# Fitting a minibinder to an oxidoreductase domain

A lone tryptophan, with its broad indole ring, stands out at this site on the target, a pyruvate/ketoisovalerate oxidoreductase catalytic domain-containing protein from the Patescibacteria group.

Target sequence: MKEPFKIIASGEGGQGVLSIAKIIAYAAWQQGFHTIYVPYFSTEKRGGVSVAFAQIWDKPIPFPKFHKADLWVALSQRAVDRIYDYLHDDTVTIVNSFLVKDVTRIKKWKPYEIDATTIAKEQLGKPRTFNMVIMGAMLKFVPGLSQEGFAKALEKTFKDKYERDASLRELNEQAFNIGHDLVK

Starting minibinder, 66 residues: DVFKLLNKLEDIAEKVLKEEGADEVIIIFVLGKDGKPFDLQDKDSDNPKVQKKVVKKSNEEIKKVQ

Every structure and every verdict on binding here comes from computation, with no experiment behind it. Each mutant is built from the best design so far, called the reference, and compared with it. Substitutions are always in the binder.

## 1. L6I, E10S, D23N and I27V

These substitutions span the binder's first helix, a loop and its first strand. The starting design has no reliable placement on the target, so the old residues have no assignable contacts. The mutant scores level with it and is equally hard to place. The starting design remains the reference.

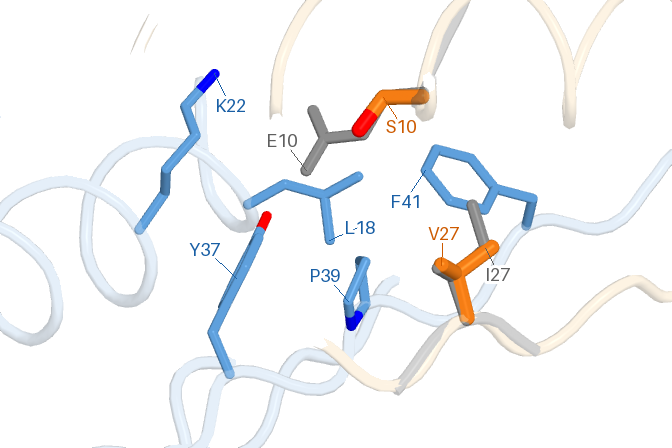
E10S and I27V near target Lys22, Tyr37 and Phe41, with old side chains gray, new ones orange and target residues blue. Only one of the repeated predictions is pictured each time, with dashes for its possible hydrogen bonds; the text goes by what most predictions agree on, which may be fewer bonds.

## 2. K4D, D23E, E24N and V25F

K4D reverses a charge in the first helix, D23E lengthens a loop acid, and E24N and V25F give the first strand an amide and an aromatic ring. The old residues have no known partners. The prediction hardly moves, no dependable binding mode emerges, and nothing is kept.

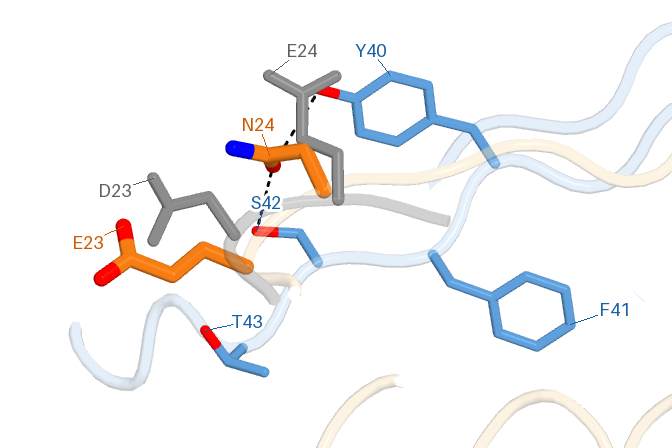
E24N and D23E beside target Tyr40, Phe41, Ser42 and Thr43.

## 3. F29I and P37I

Isoleucine replaces binder Phe29 in the first strand and Pro37 in the second, neither of which has defined contacts. The mutant scores about the same as the reference and is set aside. Binder Ile29 does pair its backbone with target Tyr37 and rest against it, while binder Ile37 grazes target Pro60 and Ile61, but these contacts bring no evident advantage.

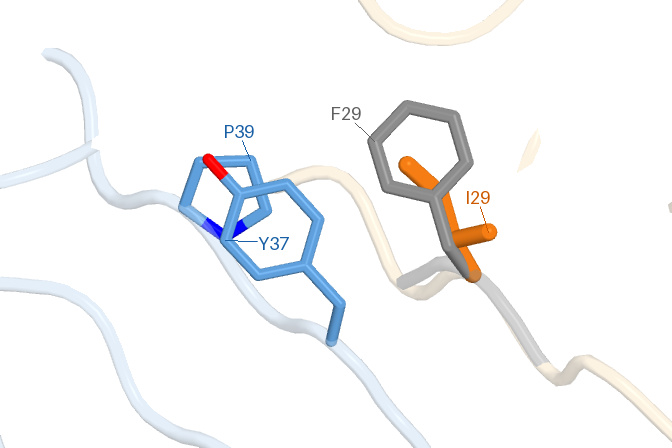
F29I with target Tyr37 and Pro39.

## 4. L31Y

Binder Leu31, a first-strand residue with no assigned partner, becomes a larger, aromatic tyrosine. The result is a poorer predicted binder. Neither design is placed with confidence, so contacts cannot explain the decline.

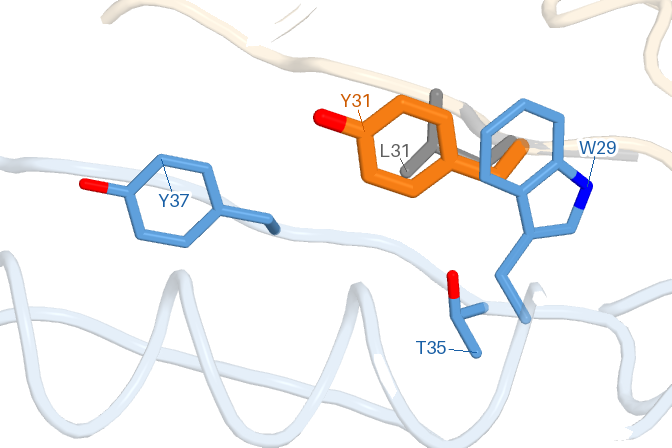
L31Y near target Trp29, Thr35 and Tyr37.

## 5. I26V, I27Q, F29I and K56E

Three substitutions reshape the first strand, and K56E reverses a charge in the second helix. Again, the old residues have no defined contacts. This mutant scores far above the reference and takes its place, carrying all four forward.

The binder's strand now runs along a target strand. Binder Gln27 and Ile29 form backbone hydrogen bonds with target Pro39 and Tyr37, respectively. Gln27 also lies against target Pro39 and Phe41, and binder Val26 meets target Tyr40, while binder Glu56 makes no lasting contact. A better fit between the strands is the likely reason, but no single substitution can be credited.

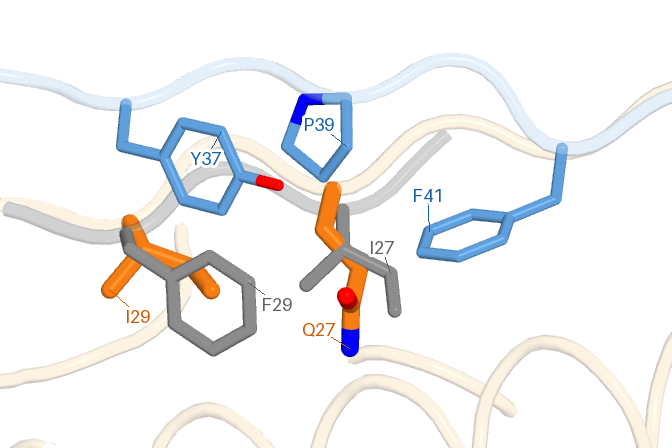
I27Q and F29I alongside target Tyr37, Pro39 and Phe41.

## 6. E24Y

Tyrosine replaces binder Glu24, a first-strand residue that sits against target Tyr40, Ser42 and Arg46 and forms a salt bridge with the arginine. The mutant comes out far behind in the prediction and loses its reliable placement. The bulky ring may fit poorly where a flexible acid sits comfortably, with the lost charge perhaps adding to the cost.

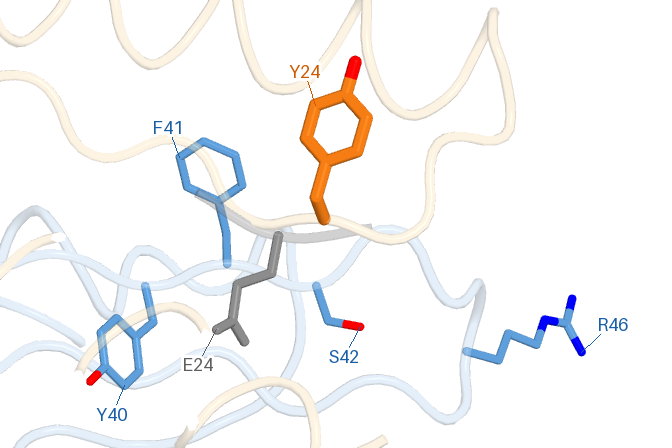
E24Y among target Tyr40, Phe41, Ser42 and Arg46.

## 7. E10D and P37I

E10D shortens an acid in the first helix that forms a salt bridge with target Lys22 and touches target Phe41. P37I replaces a second-strand proline with no stable target contact. Together they give a far better predicted binder, which becomes the reference.

Binder Asp10 keeps the old contacts and adds a hydrogen bond to target Tyr37, while binder Ile37 only brushes target Trp29. The shorter acid may be better positioned, and isoleucine generally suits a strand better than proline. Their contributions cannot be separated, and P37I brings no gain in the setting of mutant 3.

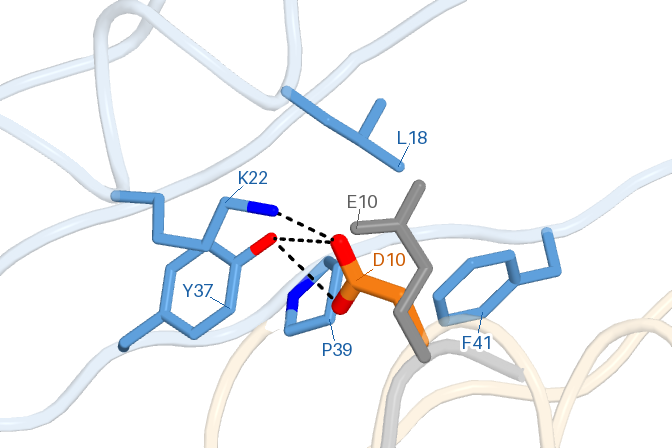
E10D with target Leu18, Lys22, Tyr37, Pro39 and Phe41.

## 8. L31M

Binder Leu31 leans on target Trp29 and pairs its backbone with target Thr35. With methionine there, the prediction is essentially unchanged, and leucine stays. Met31 preserves those contacts and reaches target Ala25, while binder Ile37 settles against target Trp29. A flexible hydrophobic side chain seems acceptable, though the extra packing earns nothing.

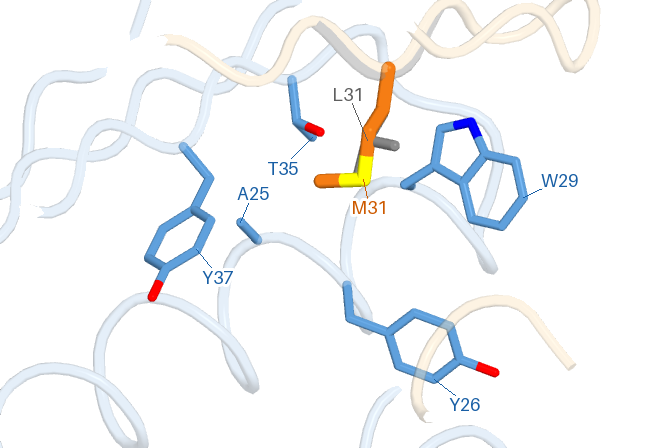
L31M beside target Ala25, Trp29 and Thr35.

## 9. D23K and Q27T

D23K reverses the charge of a loop residue that bonds backbone to backbone with target Thr43 and touches target Arg46. Q27T shortens the strand residue lying on target Pro39 and Phe41. The mutant roughly ties with the reference and is not adopted.

Both new residues keep their backbone pairing, and the binder's loop gains hydrogen bonds to target Ser42 and Thr43. Binder Thr27 no longer reaches target Phe41, and binder Glu24 loses its salt bridge. That bridge is apparently dispensable or compensated, so its loss alone probably does not explain E24Y.

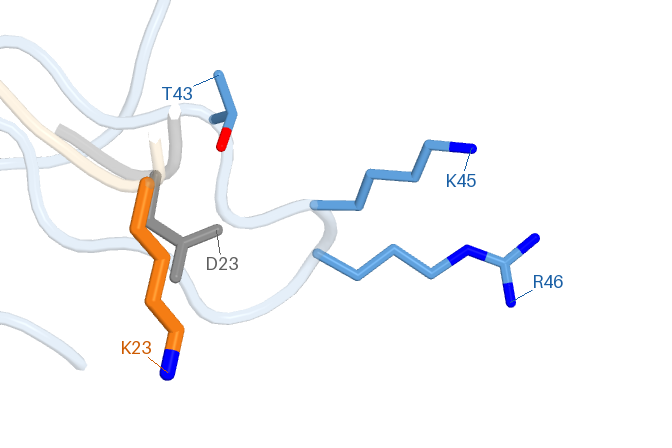
D23K near target Thr43, Lys45 and Arg46.

## 10. L31I

This substitution moves the branch point of binder Leu31, the neighbor of target Trp29 and Thr35. The mutant scores on a par with the reference, which is retained. Ile31 maintains the packing and the backbone bond, although binder Leu6 loses touch with target Tyr26. The exact aliphatic shape appears to matter little here.

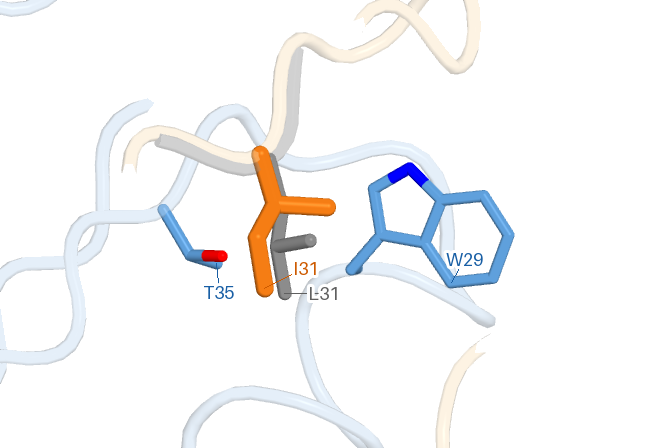
L31I with target Trp29 and Thr35.

## 11. A13D and I29L

A13D puts an acid in the first helix where alanine touches target Phe41. I29L alters the strand residue that pairs with and rests on target Tyr37. The mutant is a far poorer predicted binder.

Both new residues keep the same partners, so the contacts alone do not explain the drop. Holding a carboxylate against a phenyl ring may carry a desolvation cost, and leucine favors strands less than isoleucine does. Either or both could be responsible.

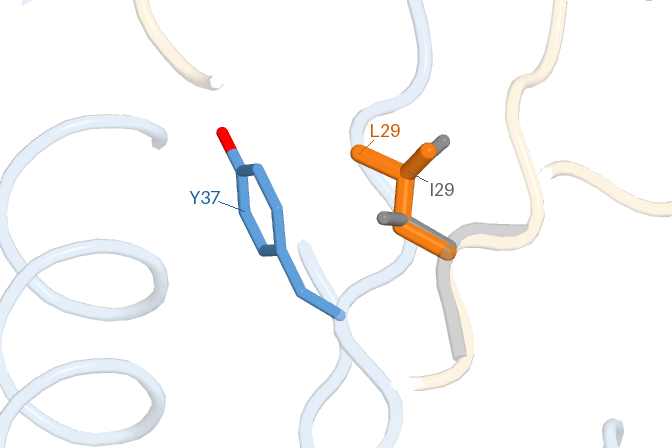
I29L against target Tyr37.

## 12. N7Q, D23L, Q27Y and L31N

In the reference, binder Asn7 in the first helix hydrogen-bonds to target Lys22. Binder Asp23, Gln27 and Leu31 pair with the backbones of target Thr43, Pro39 and Thr35, respectively. With all four replaced, the mutant scores far below the reference.

Those backbone pairings disappear. Binder Leu23 merely rests on target Thr43, binder Tyr27 meets target Val38 and Lys65, and binder Asn31 hydrogen-bonds to target Trp29 and His34. Binder Gln7 scarcely reaches target Lys22. The strand seems to have slipped out of alignment, though no one substitution can be blamed.

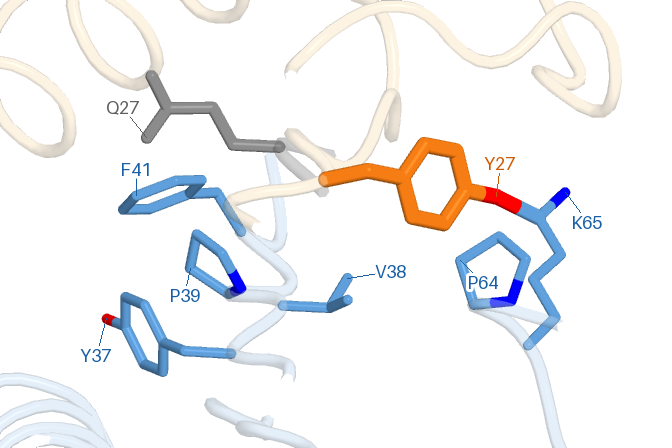
Q27Y among target Val38, Pro39, Phe41 and Lys65.

## 13. F3T

A small, polar threonine replaces binder Phe3, which extends from the first helix to target Lys22, Ile23, Tyr26 and Thr157. The prediction shows no real difference, and phenylalanine stays. Thr3 touches target Tyr26, Lys156 and Thr157 and hydrogen-bonds to the Lys156 backbone, while binder Ile37 gains packing against target Trp29. These gains may offset the missing ring.

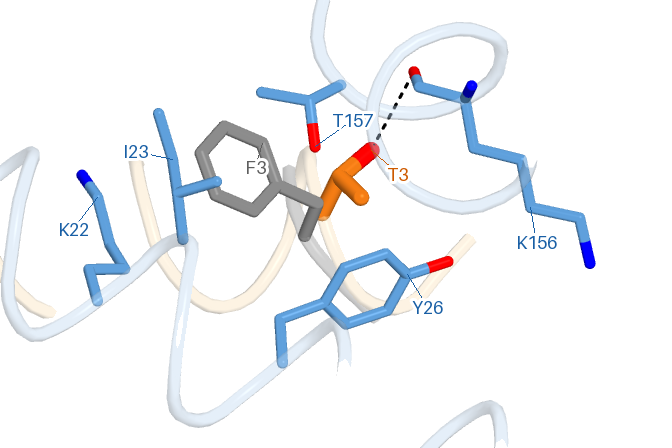
F3T with target Lys22, Ile23, Tyr26, Lys156 and Thr157.

## 14. D39A

Binder Asp39, in the second strand, has no persistent contact with the target. Trimmed to alanine, it yields a mutant that comes out ahead in the prediction and becomes the reference. Ala39 has no steady partner either, but binder Asp10 now packs against target Tyr37. The benefit is probably indirect, perhaps because aspartate is poorly suited to a strand.

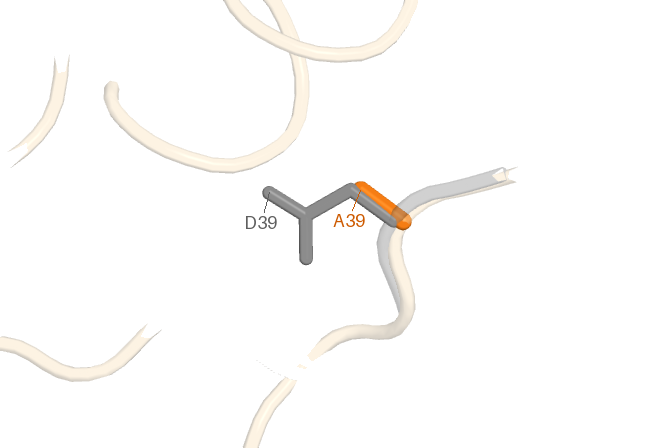
D39A, with no target residue close enough to be drawn.

## 15. L31D

Aspartate brings a charge to the spot where binder Leu31 meets target Trp29 and pairs with target Thr35. The mutant scores below the reference and is dropped. Asp31 keeps those contacts and adds hydrogen bonds to target His34 and Thr35. However, binder Gly32 loses its bond to target Trp29, and binder Asp10 and Lys33 lose their packing against target Tyr37 and Gly32. A charge beside the indole ring likely unsettles the surrounding fit.

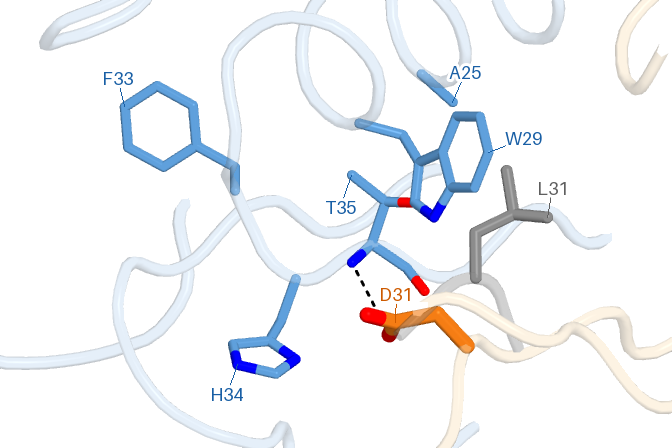
L31D near target Trp29, His34 and Thr35.

## What the predictions favor

The best design is mutant 14, which carries E10D, I26V, I27Q, F29I, P37I, D39A and K56E. It scores far above the start and has a confidently modelled interface.

Final sequence: DVFKLLNKLDDIAEKVLKEEGADEVVQIIVLGKDGKIFALQDKDSDNPKVQKKVVEKSNEEIKKVQ

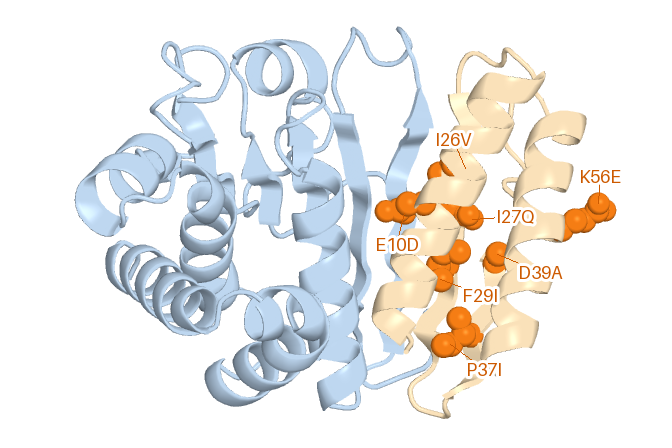
The final complex, with the target pale blue, the binder pale orange and side chains that differ from the start as orange spheres.

The predictions favor a binder that pairs its backbone with the target stretch from Thr35 to Thr43, using binder positions 23, 25, 27, 29 and 31. The preferred strand has valine at 26, glutamine at 27 and isoleucine at 29, with threonine tolerated at 27 alongside D23K. Position 31 suits an aliphatic side chain against target Trp29, whether leucine, isoleucine or methionine. Position 24 does far better with glutamate than with tyrosine.

The binder's first helix supplies the other main surface. Its Asp10 links target Lys22 and Tyr37, its Ala13 and Leu17 cover target Phe41, and position 3 accepts either phenylalanine or threonine beside target Tyr26. In the second strand, alanine is preferred to aspartate at 39.

The predictions argue against tyrosine at binder position 24, aspartate or tyrosine at 31, the pairing of A13D with I29L, and combinations that give up backbone pairing for scattered side-chain contacts.